# Designing a minibinder against *Neptuniibacter* 8-oxo-dGTP diphosphatase

The target is 8-oxo-dGTP diphosphatase from *Neptuniibacter*.

Target sequence: MPVHECVCFVLFSDNQVLLERREITDRFGDVALNIPGGHMEAGEKQRDTLLREVEEELGVIPISYDFLCDQPFVAQEAQLLHYYAVTEWAGEVLAQETAQVEWHSIESQLALSAADRAALHAMRKGLNNRSLAKADTLSH

Starting binder: QDFPYSKEEYDRRIEEFVEAVKNGEAHKIPRSEKEELGTFILAKYYDKDEYMREILELFIEVLQ

In silico complex, binder last:
Amino acid sequence: MPVHECVCFVLFSDNQVLLERREITDRFGDVALNIPGGHMEAGEKQRDTLLREVEEELGVIPISYDFLCDQPFVAQEAQLLHYYAVTEWAGEVLAQETAQVEWHSIESQLALSAADRAALHAMRKGLNNRSLAKADTLSH
Amino acid sequence: QDFPYSKEEYDRRIEEFVEAVKNGEAHKIPRSEKEELGTFILAKYYDKDEYMREILELFIEVLQ
Repeated sequence: MPVHECVCFVLFSDNQVLLERREITDRFGDVALNIPGGHMEAGEKQRDTLLREVEEELGVIPISYDFLCDQPFVAQEAQLLHYYAVTEWAGEVLAQETAQVEWHSIESQLALSAADRAALHAMRKGLNNRSLAKADTLSH
Repeated sequence: QDFPYSKEEYDRRIEEFVEAVKNGEAHKIPRSEKEELGTFILAKYYDKDEYMREILELFIEVLQ
């Protein structure tokens, strides 16, 4: 059974993250939101996929980005999701023809997949560590 | 990943899924629950348990 590799990207600005709204109706009424991403293509490294997919999906070019975490995920196929935080980019985020994207507070309680929730937890943890590192630098 | 249930609870839910498939009732389990159970199998059992790998393939077929 193949495990497909994907890159997912957490654009972060003003304590908000950019989520994709999927047109999926569950009989239990779940809101279909997810962190956007796409499949790695043959010969690509994760950085190559990140730059290509962010531009294709959102029309912007990442400037500042860092690896967050890897998460397994099962839907129509088994996937390994490589999550990246994107904190700076060139251009204005605009939904491409088929994507609907929305800004949500990183503090919001949202009906996300376990993988997406883990990635946002890693994002929140990374923000706290940057604050602690800054404070430590000032103390010497 | 953060899996909120115990391993025993996930194993029980996996068995319920297998039974639902045998009875033609897999559609009654929410898609999000099927994805979570399949993800748990991938994370916990992948390459460690041949029976659970077969069940993961069944989840993927159902999720098509």

Every structure and binding outcome here is computed, and nothing has been measured.

## 1. Lys28→Arg/Leu42→Asn/Leu56→Met

When introduced into this binder, Lys28→Arg/Leu42→Asn/Leu56→Met is predicted to impair binding severely. The mutant cannot be placed reliably, so the starting design remains the incumbent, the best so far. There, Lys28 makes no lasting contact, while Leu42 and Leu56 share target Val74 and also reach its Pro72 and Met1, respectively. Polar asparagine probably suits this nonpolar patch poorly, though it is not tested alone.

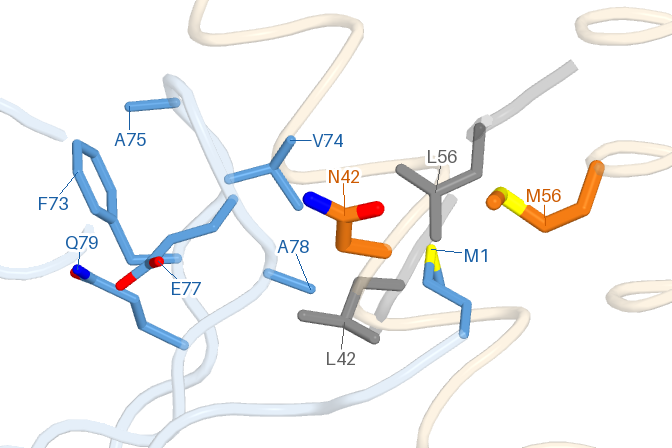
Leu42→Asn/Leu56→Met overlaid on the incumbent's pose near target Met1 and Val74, with old side chains gray, new ones orange and target residues blue. Only one of the repeated predictions is pictured each time, with dashes for its possible hydrogen bonds; only those that persist from model to model count as bonds in the text.

## 2. Asp2→Ile

Predicted affinity following Asp2→Ile turns out higher, and the change is kept. Asp2, in the binder's N-terminal loop, has no stable partner, whereas isoleucine rests against Ala118 and His121 on a target helix. Its extra aliphatic surface probably lets it settle there.

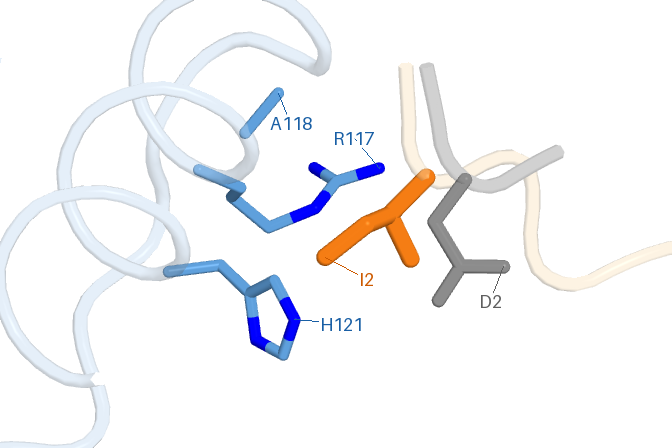
Asp2→Ile beside target Arg117, Ala118 and His121.

## 3. Ile2→Arg/Arg31→Phe/Glu35→Leu

Computed for Ile2→Arg/Arg31→Phe/Glu35→Leu: much weaker binding. No dependable complex emerges, and the incumbent stays. Its Ile2 lies against target Ala118 and His121, while on helix 2, Arg31 grazes target Asp26 and Gln76, and Glu35 meets target Ala75. All three changes alter charge near the target, so any could be responsible.

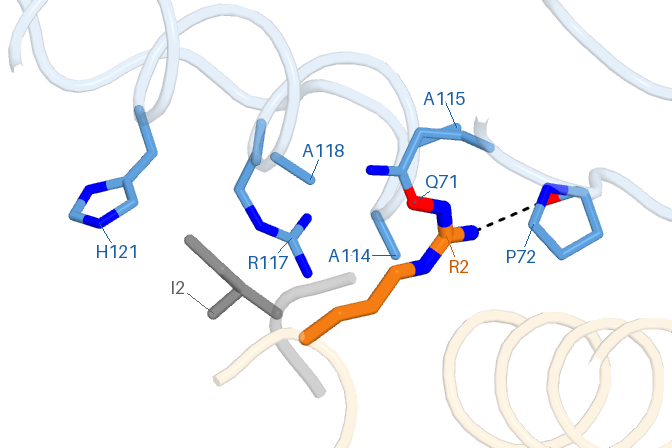
Ile2→Arg near target Ala114, Arg117, Ala118 and His121.

## 4. Gln1→Pro

Modelled binding by the Gln1→Pro mutant surpasses that of the incumbent, which it replaces. Proline keeps the N-terminal residue's contacts with target Gln71 and Pro72 and also reaches target Ala114. Its compact ring may fit between strand and helix better than flexible glutamine.

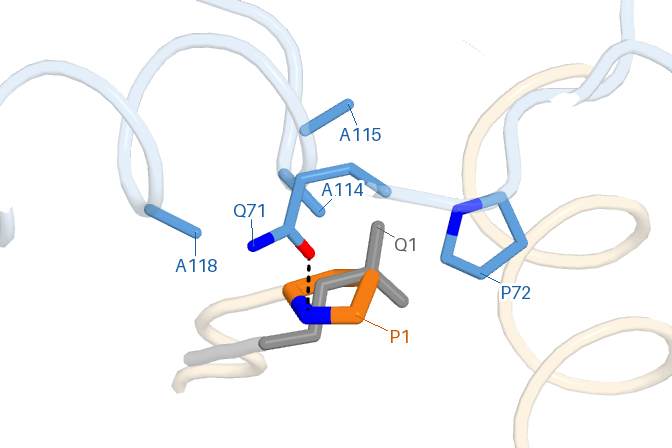
Gln1→Pro with target Gln71, Pro72 and Ala114.

## 5. Ser32→Ile/Glu35→Gln/Thr39→Ser

For Ser32→Ile/Glu35→Gln/Thr39→Ser, the prediction is greatly weakened binding. The mutant lacks a credible placement and is dropped. Along the incumbent's helix 2, Ser32 skims target Asp30, Glu35 meets target Ala75, and Thr39 leans on target Phe73 while hydrogen-bonding to the neighbouring Val74 backbone. Losing threonine's methyl group may cost packing, but the three effects cannot be separated.

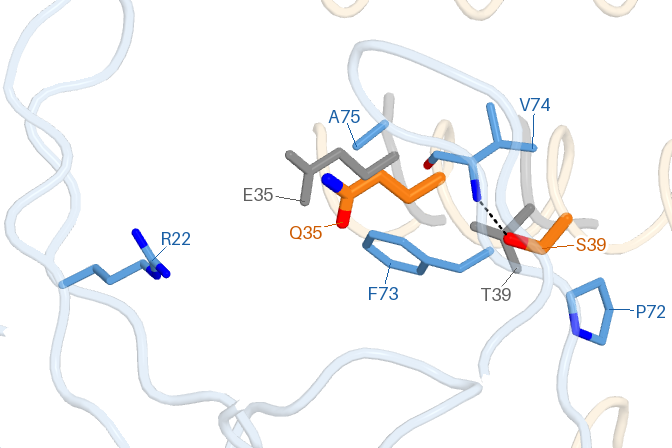
Glu35→Gln/Thr39→Ser near target Arg22, Phe73, Val74 and Ala75.

## 6. Glu35→Leu/Leu42→Phe/Ala43→Met

Introducing Glu35→Leu/Leu42→Phe/Ala43→Met sharply impairs predicted binding. The bound arrangement becomes uncertain, and the incumbent stands. Its Glu35 contacts target Ala75, Leu42 nestles among target Pro72, Val74 and Ala78, and Ala43 just reaches that proline. Larger side chains at 42 and 43 might crowd the site, although replacing Glu35 could also be the cause.

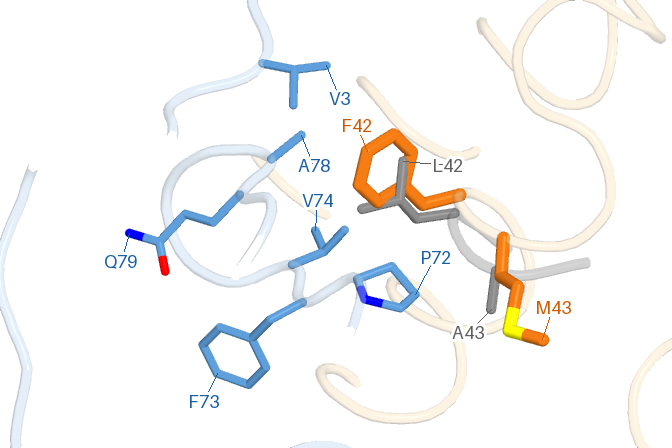
Leu42→Phe/Ala43→Met near target Pro72, Val74 and Ala78.

## 7. Pro30→Asp

Affinity following Pro30→Asp is predicted to be lower, so proline stays. This binder loop residue sits against target Phe28, whereas aspartate finds no steady partner. Binder Arg31 also loses its backbone hydrogen bond to target Asp26, though binder Glu57 gains contact with target Met1. Proline probably both shapes the loop and offers the aromatic ring a nonpolar face.

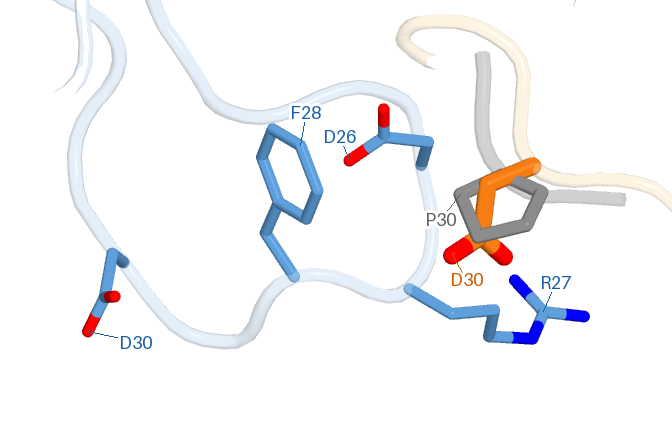
Pro30→Asp beside target Asp26, Arg27, Phe28 and Asp30.

## 8. Ser32→Gln/Thr39→Ser/Ala43→Phe

Computed for Ser32→Gln/Thr39→Ser/Ala43→Phe: weaker binding, so none is kept. Ser39 retains the hydrogen bond to target Val74 but loses target Phe73, consistent with the missing methyl. Phe43 engages target Pro72 more fully, while Gln32 gives up a faint contact with target Asp30. The binder's N-terminus also rearranges: Pro1 leaves target Pro72 and Ala114, and Ile2 gains that alanine but loses its backbone hydrogen bond to target Arg117. The losses apparently outweigh the gains.

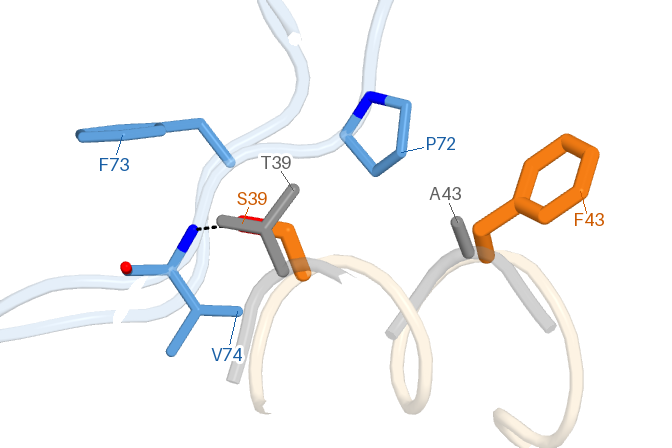
Thr39→Ser/Ala43→Phe with target Pro72, Phe73 and Val74.

## 9. Pro4→Leu/Ser32→Lys/Lys34→Leu

Predicted binding by the Pro4→Leu/Ser32→Lys/Lys34→Leu mutant exceeds the incumbent's, and all three changes carry forward. Leu4 lies along target Arg117, which proline only brushed. Lys32 trades serine's marginal contact with target Asp30 for packing against target Ile24, and binder Arg31 now rests on target Asp26. Position 34 has no steady contact before or after. Longer reach at 4 and 32 may explain the gain, though neither is isolated.

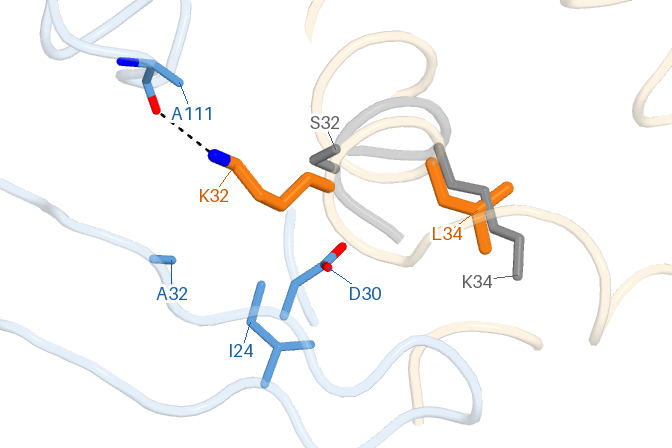
Ser32→Lys/Lys34→Leu with target Ile24, Asp30 and Ala32.

## 10. Lys44→Glu

For Lys44→Glu, the prediction is essentially unchanged binding, and lysine stays. Neither side chain at this helix 2 position holds the target, which probably explains why charge reversal is tolerated. Binder Leu42 loses touch with target Ala78 at no evident cost.

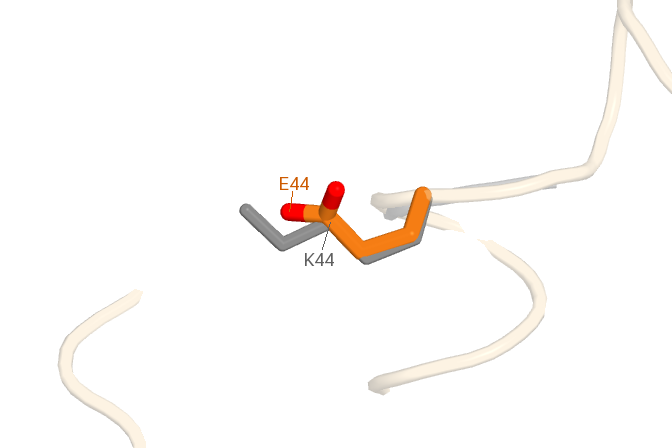
Lys44→Glu, with no target residue near enough to draw.

## 11. Lys32→Leu/Glu36→Asp/Phe59→Leu

When introduced together, Lys32→Leu/Glu36→Asp/Phe59→Leu improve predicted binding, giving a new incumbent. Binder Leu32 keeps target Ile24 and adds target Asp30 and Ala32. The shorter Asp36 gives up a salt bridge to target Arg117, only grazing it and nearby Ala114. Leu59 on helix 3 newly brushes target Val74, against which binder Glu35 now packs too. A branched nonpolar residue at 32 may outweigh the lost salt bridge, but the credit belongs to the set.

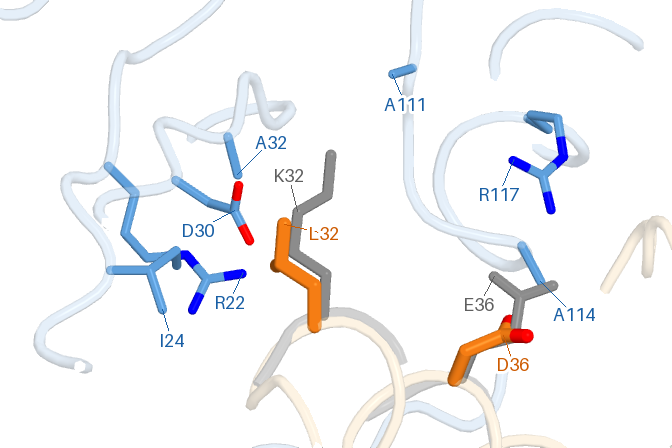
Lys32→Leu/Glu36→Asp near target Ile24, Asp30, Ala32 and Arg117.

## 12. Leu4→Met

Computed affinity following Leu4→Met turns out about the same, so leucine is retained. Both side chains lie against target Arg117, suggesting that either can cover the aliphatic part of the arginine.

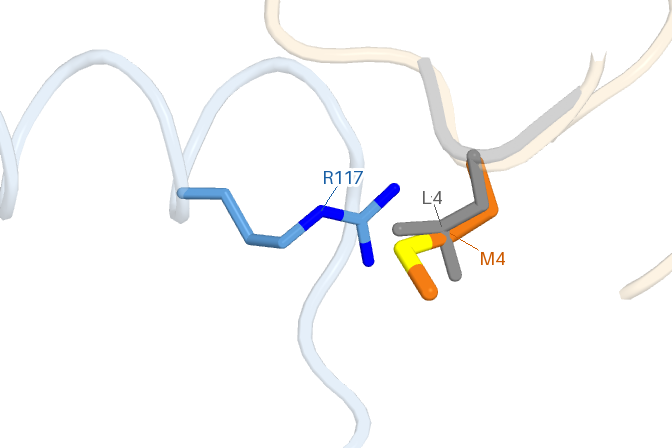
Leu4→Met beside target Arg117.

## 13. Leu56→Asn/Glu57→Lys/Ile60→Arg

Computed for Leu56→Asn/Glu57→Lys/Ile60→Arg: far weaker binding. The mutant has no trustworthy bound model and is discarded. On the incumbent's helix 3, Leu56 covers target Met1 and Val74, Glu57 touches that methionine, and Ile60 meets target Val74, Glu77 and Ala78. Burying polar or charged groups around the valine is probably costly, though individual effects are unresolved.

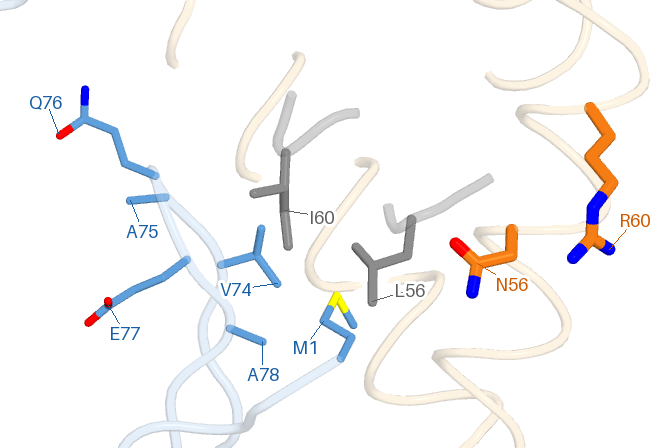
Leu56→Asn/Ile60→Arg overlaid on the incumbent's pose near target Met1, Val74, Glu77 and Ala78.

## 14. Pro1→Phe/Pro30→Leu/Ile60→Val

Modelled binding by the Pro1→Phe/Pro30→Leu/Ile60→Val mutant trails far behind that of the incumbent, which stays. Phe1 keeps target Pro72 but swaps target Ala114 for Gln71, and Leu30 scarcely reaches target Phe28. The smaller Val60 leaves target Val74, Glu77 and Ala78 for Met1 and Gln76. Binder Ile2 loses its backbone hydrogen bond with target Ala114, and binder Arg31 its bond and packing with target Asp26. Disturbing three regions at once may explain the size of the drop.

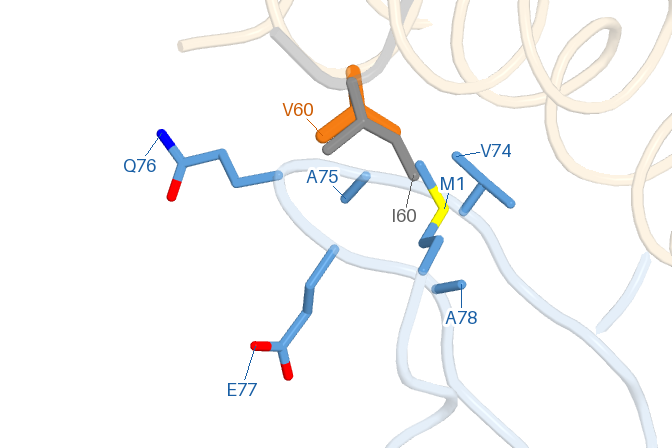
Ile60→Val with target Met1 and Val74 through Ala78.

## 15. Ile2→Glu

For Ile2→Glu, predicted binding is about level with the incumbent, so isoleucine remains. Glutamate preserves the backbone hydrogen bonds to target Ala114 and Arg117 and the packing against target Arg117, Ala118 and His121, and adds a hydrogen bond to the histidine. Aspartate's earlier shortcoming is thus probably too little aliphatic chain rather than negative charge.

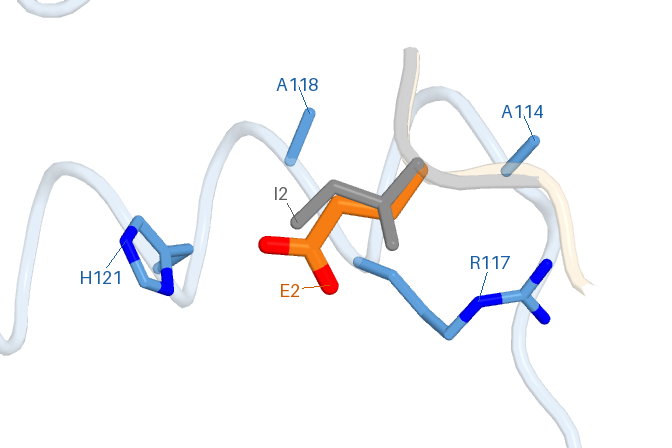
Ile2→Glu beside target Ala114, Arg117, Ala118 and His121.

## 16. Ile2→Phe/Arg31→Asn/Tyr46→Ile

In this binder, Ile2→Phe/Arg31→Asn/Tyr46→Ile is expected to impair binding heavily. No reliable complex results, and the changes are dropped. In the incumbent, Ile2 holds the target helix, Arg31 spans target Ile24 and Asp26, and loop residue Tyr46 covers target Met1 and Val3, hydrogen-bonding to the methionine's backbone. Phenylalanine may be too bulky or asparagine too short, but the cause is undetermined.

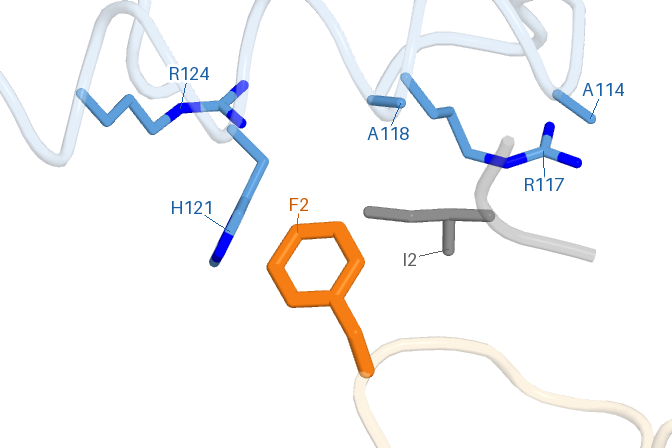
Ile2→Phe overlaid on the incumbent's pose near target Arg117, Ala118 and His121.

## 17. Tyr46→Val

Predicted affinity following Tyr46→Val turns out roughly unchanged, and tyrosine is kept. Valine loses the hydrogen bond and the packing at target Met1 and Val3, so the contacts do not explain this tolerance. It suggests that mutant 16 suffers mainly from its changes at 2 or 31.

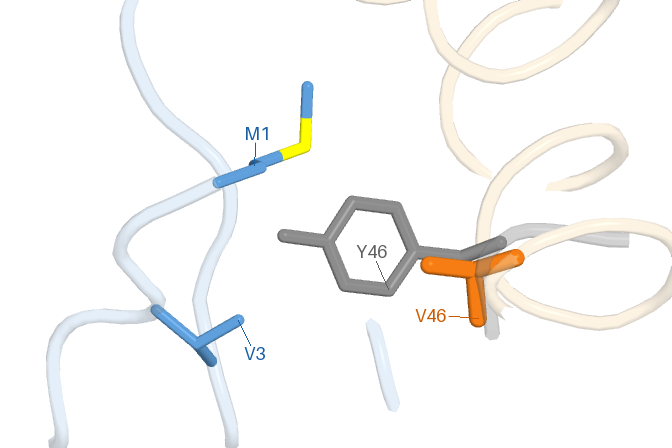
Tyr46→Val near target Met1 and Val3.

## What the target wants from a binder

The best design is mutant 11, predicted to bind far better than the start. It carries Gln1→Pro/Asp2→Ile/Pro4→Leu/Ser32→Leu/Lys34→Leu/Glu36→Asp/Phe59→Leu.

Final binder: PIFLYSKEEYDRRIEEFVEAVKNGEAHKIPRLELEDLGTFILAKYYDKDEYMREILELLIEVLQ

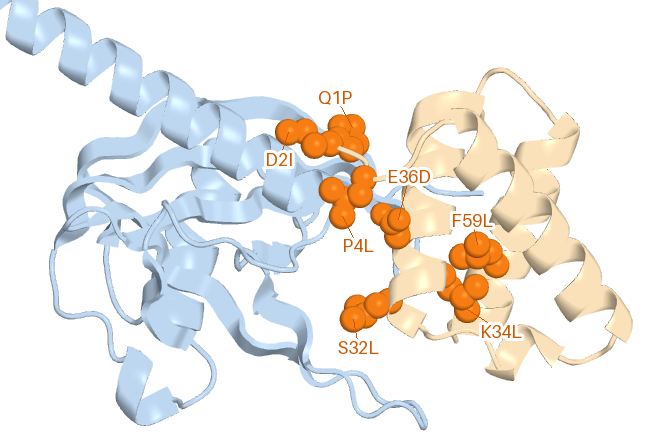
The final complex, with the target pale blue, the binder pale orange and side chains that differ from the start as orange spheres.

The predictions favor an aliphatic core of binder Leu42, Leu56 and Ile60 around target Val74. Beside it, binder Thr39 offers a hydroxyl to that valine's backbone and packs against target Phe73, while binder Glu35 forms a salt bridge with target Arg22. Binder Arg31 and Leu32 cover the region around target Ile24. These preferences all rest on combined changes.

Single changes give clearer support for binder Pro1 against target Pro72 and Ala114, and binder Pro30 against target Phe28. Along the target helix, the models accept isoleucine or glutamate at binder position 2 and leucine or methionine at 4. Position 44 tolerates charge reversal, and 46 tolerates valine.

The predictions disfavor aspartate at 2 or 30. Less certainly, they argue against polar residues in the core, arginine or phenylalanine at 2, extra bulk at 42 and 43, smaller residues at 39 and 60, and replacing binder Arg31 or Glu35.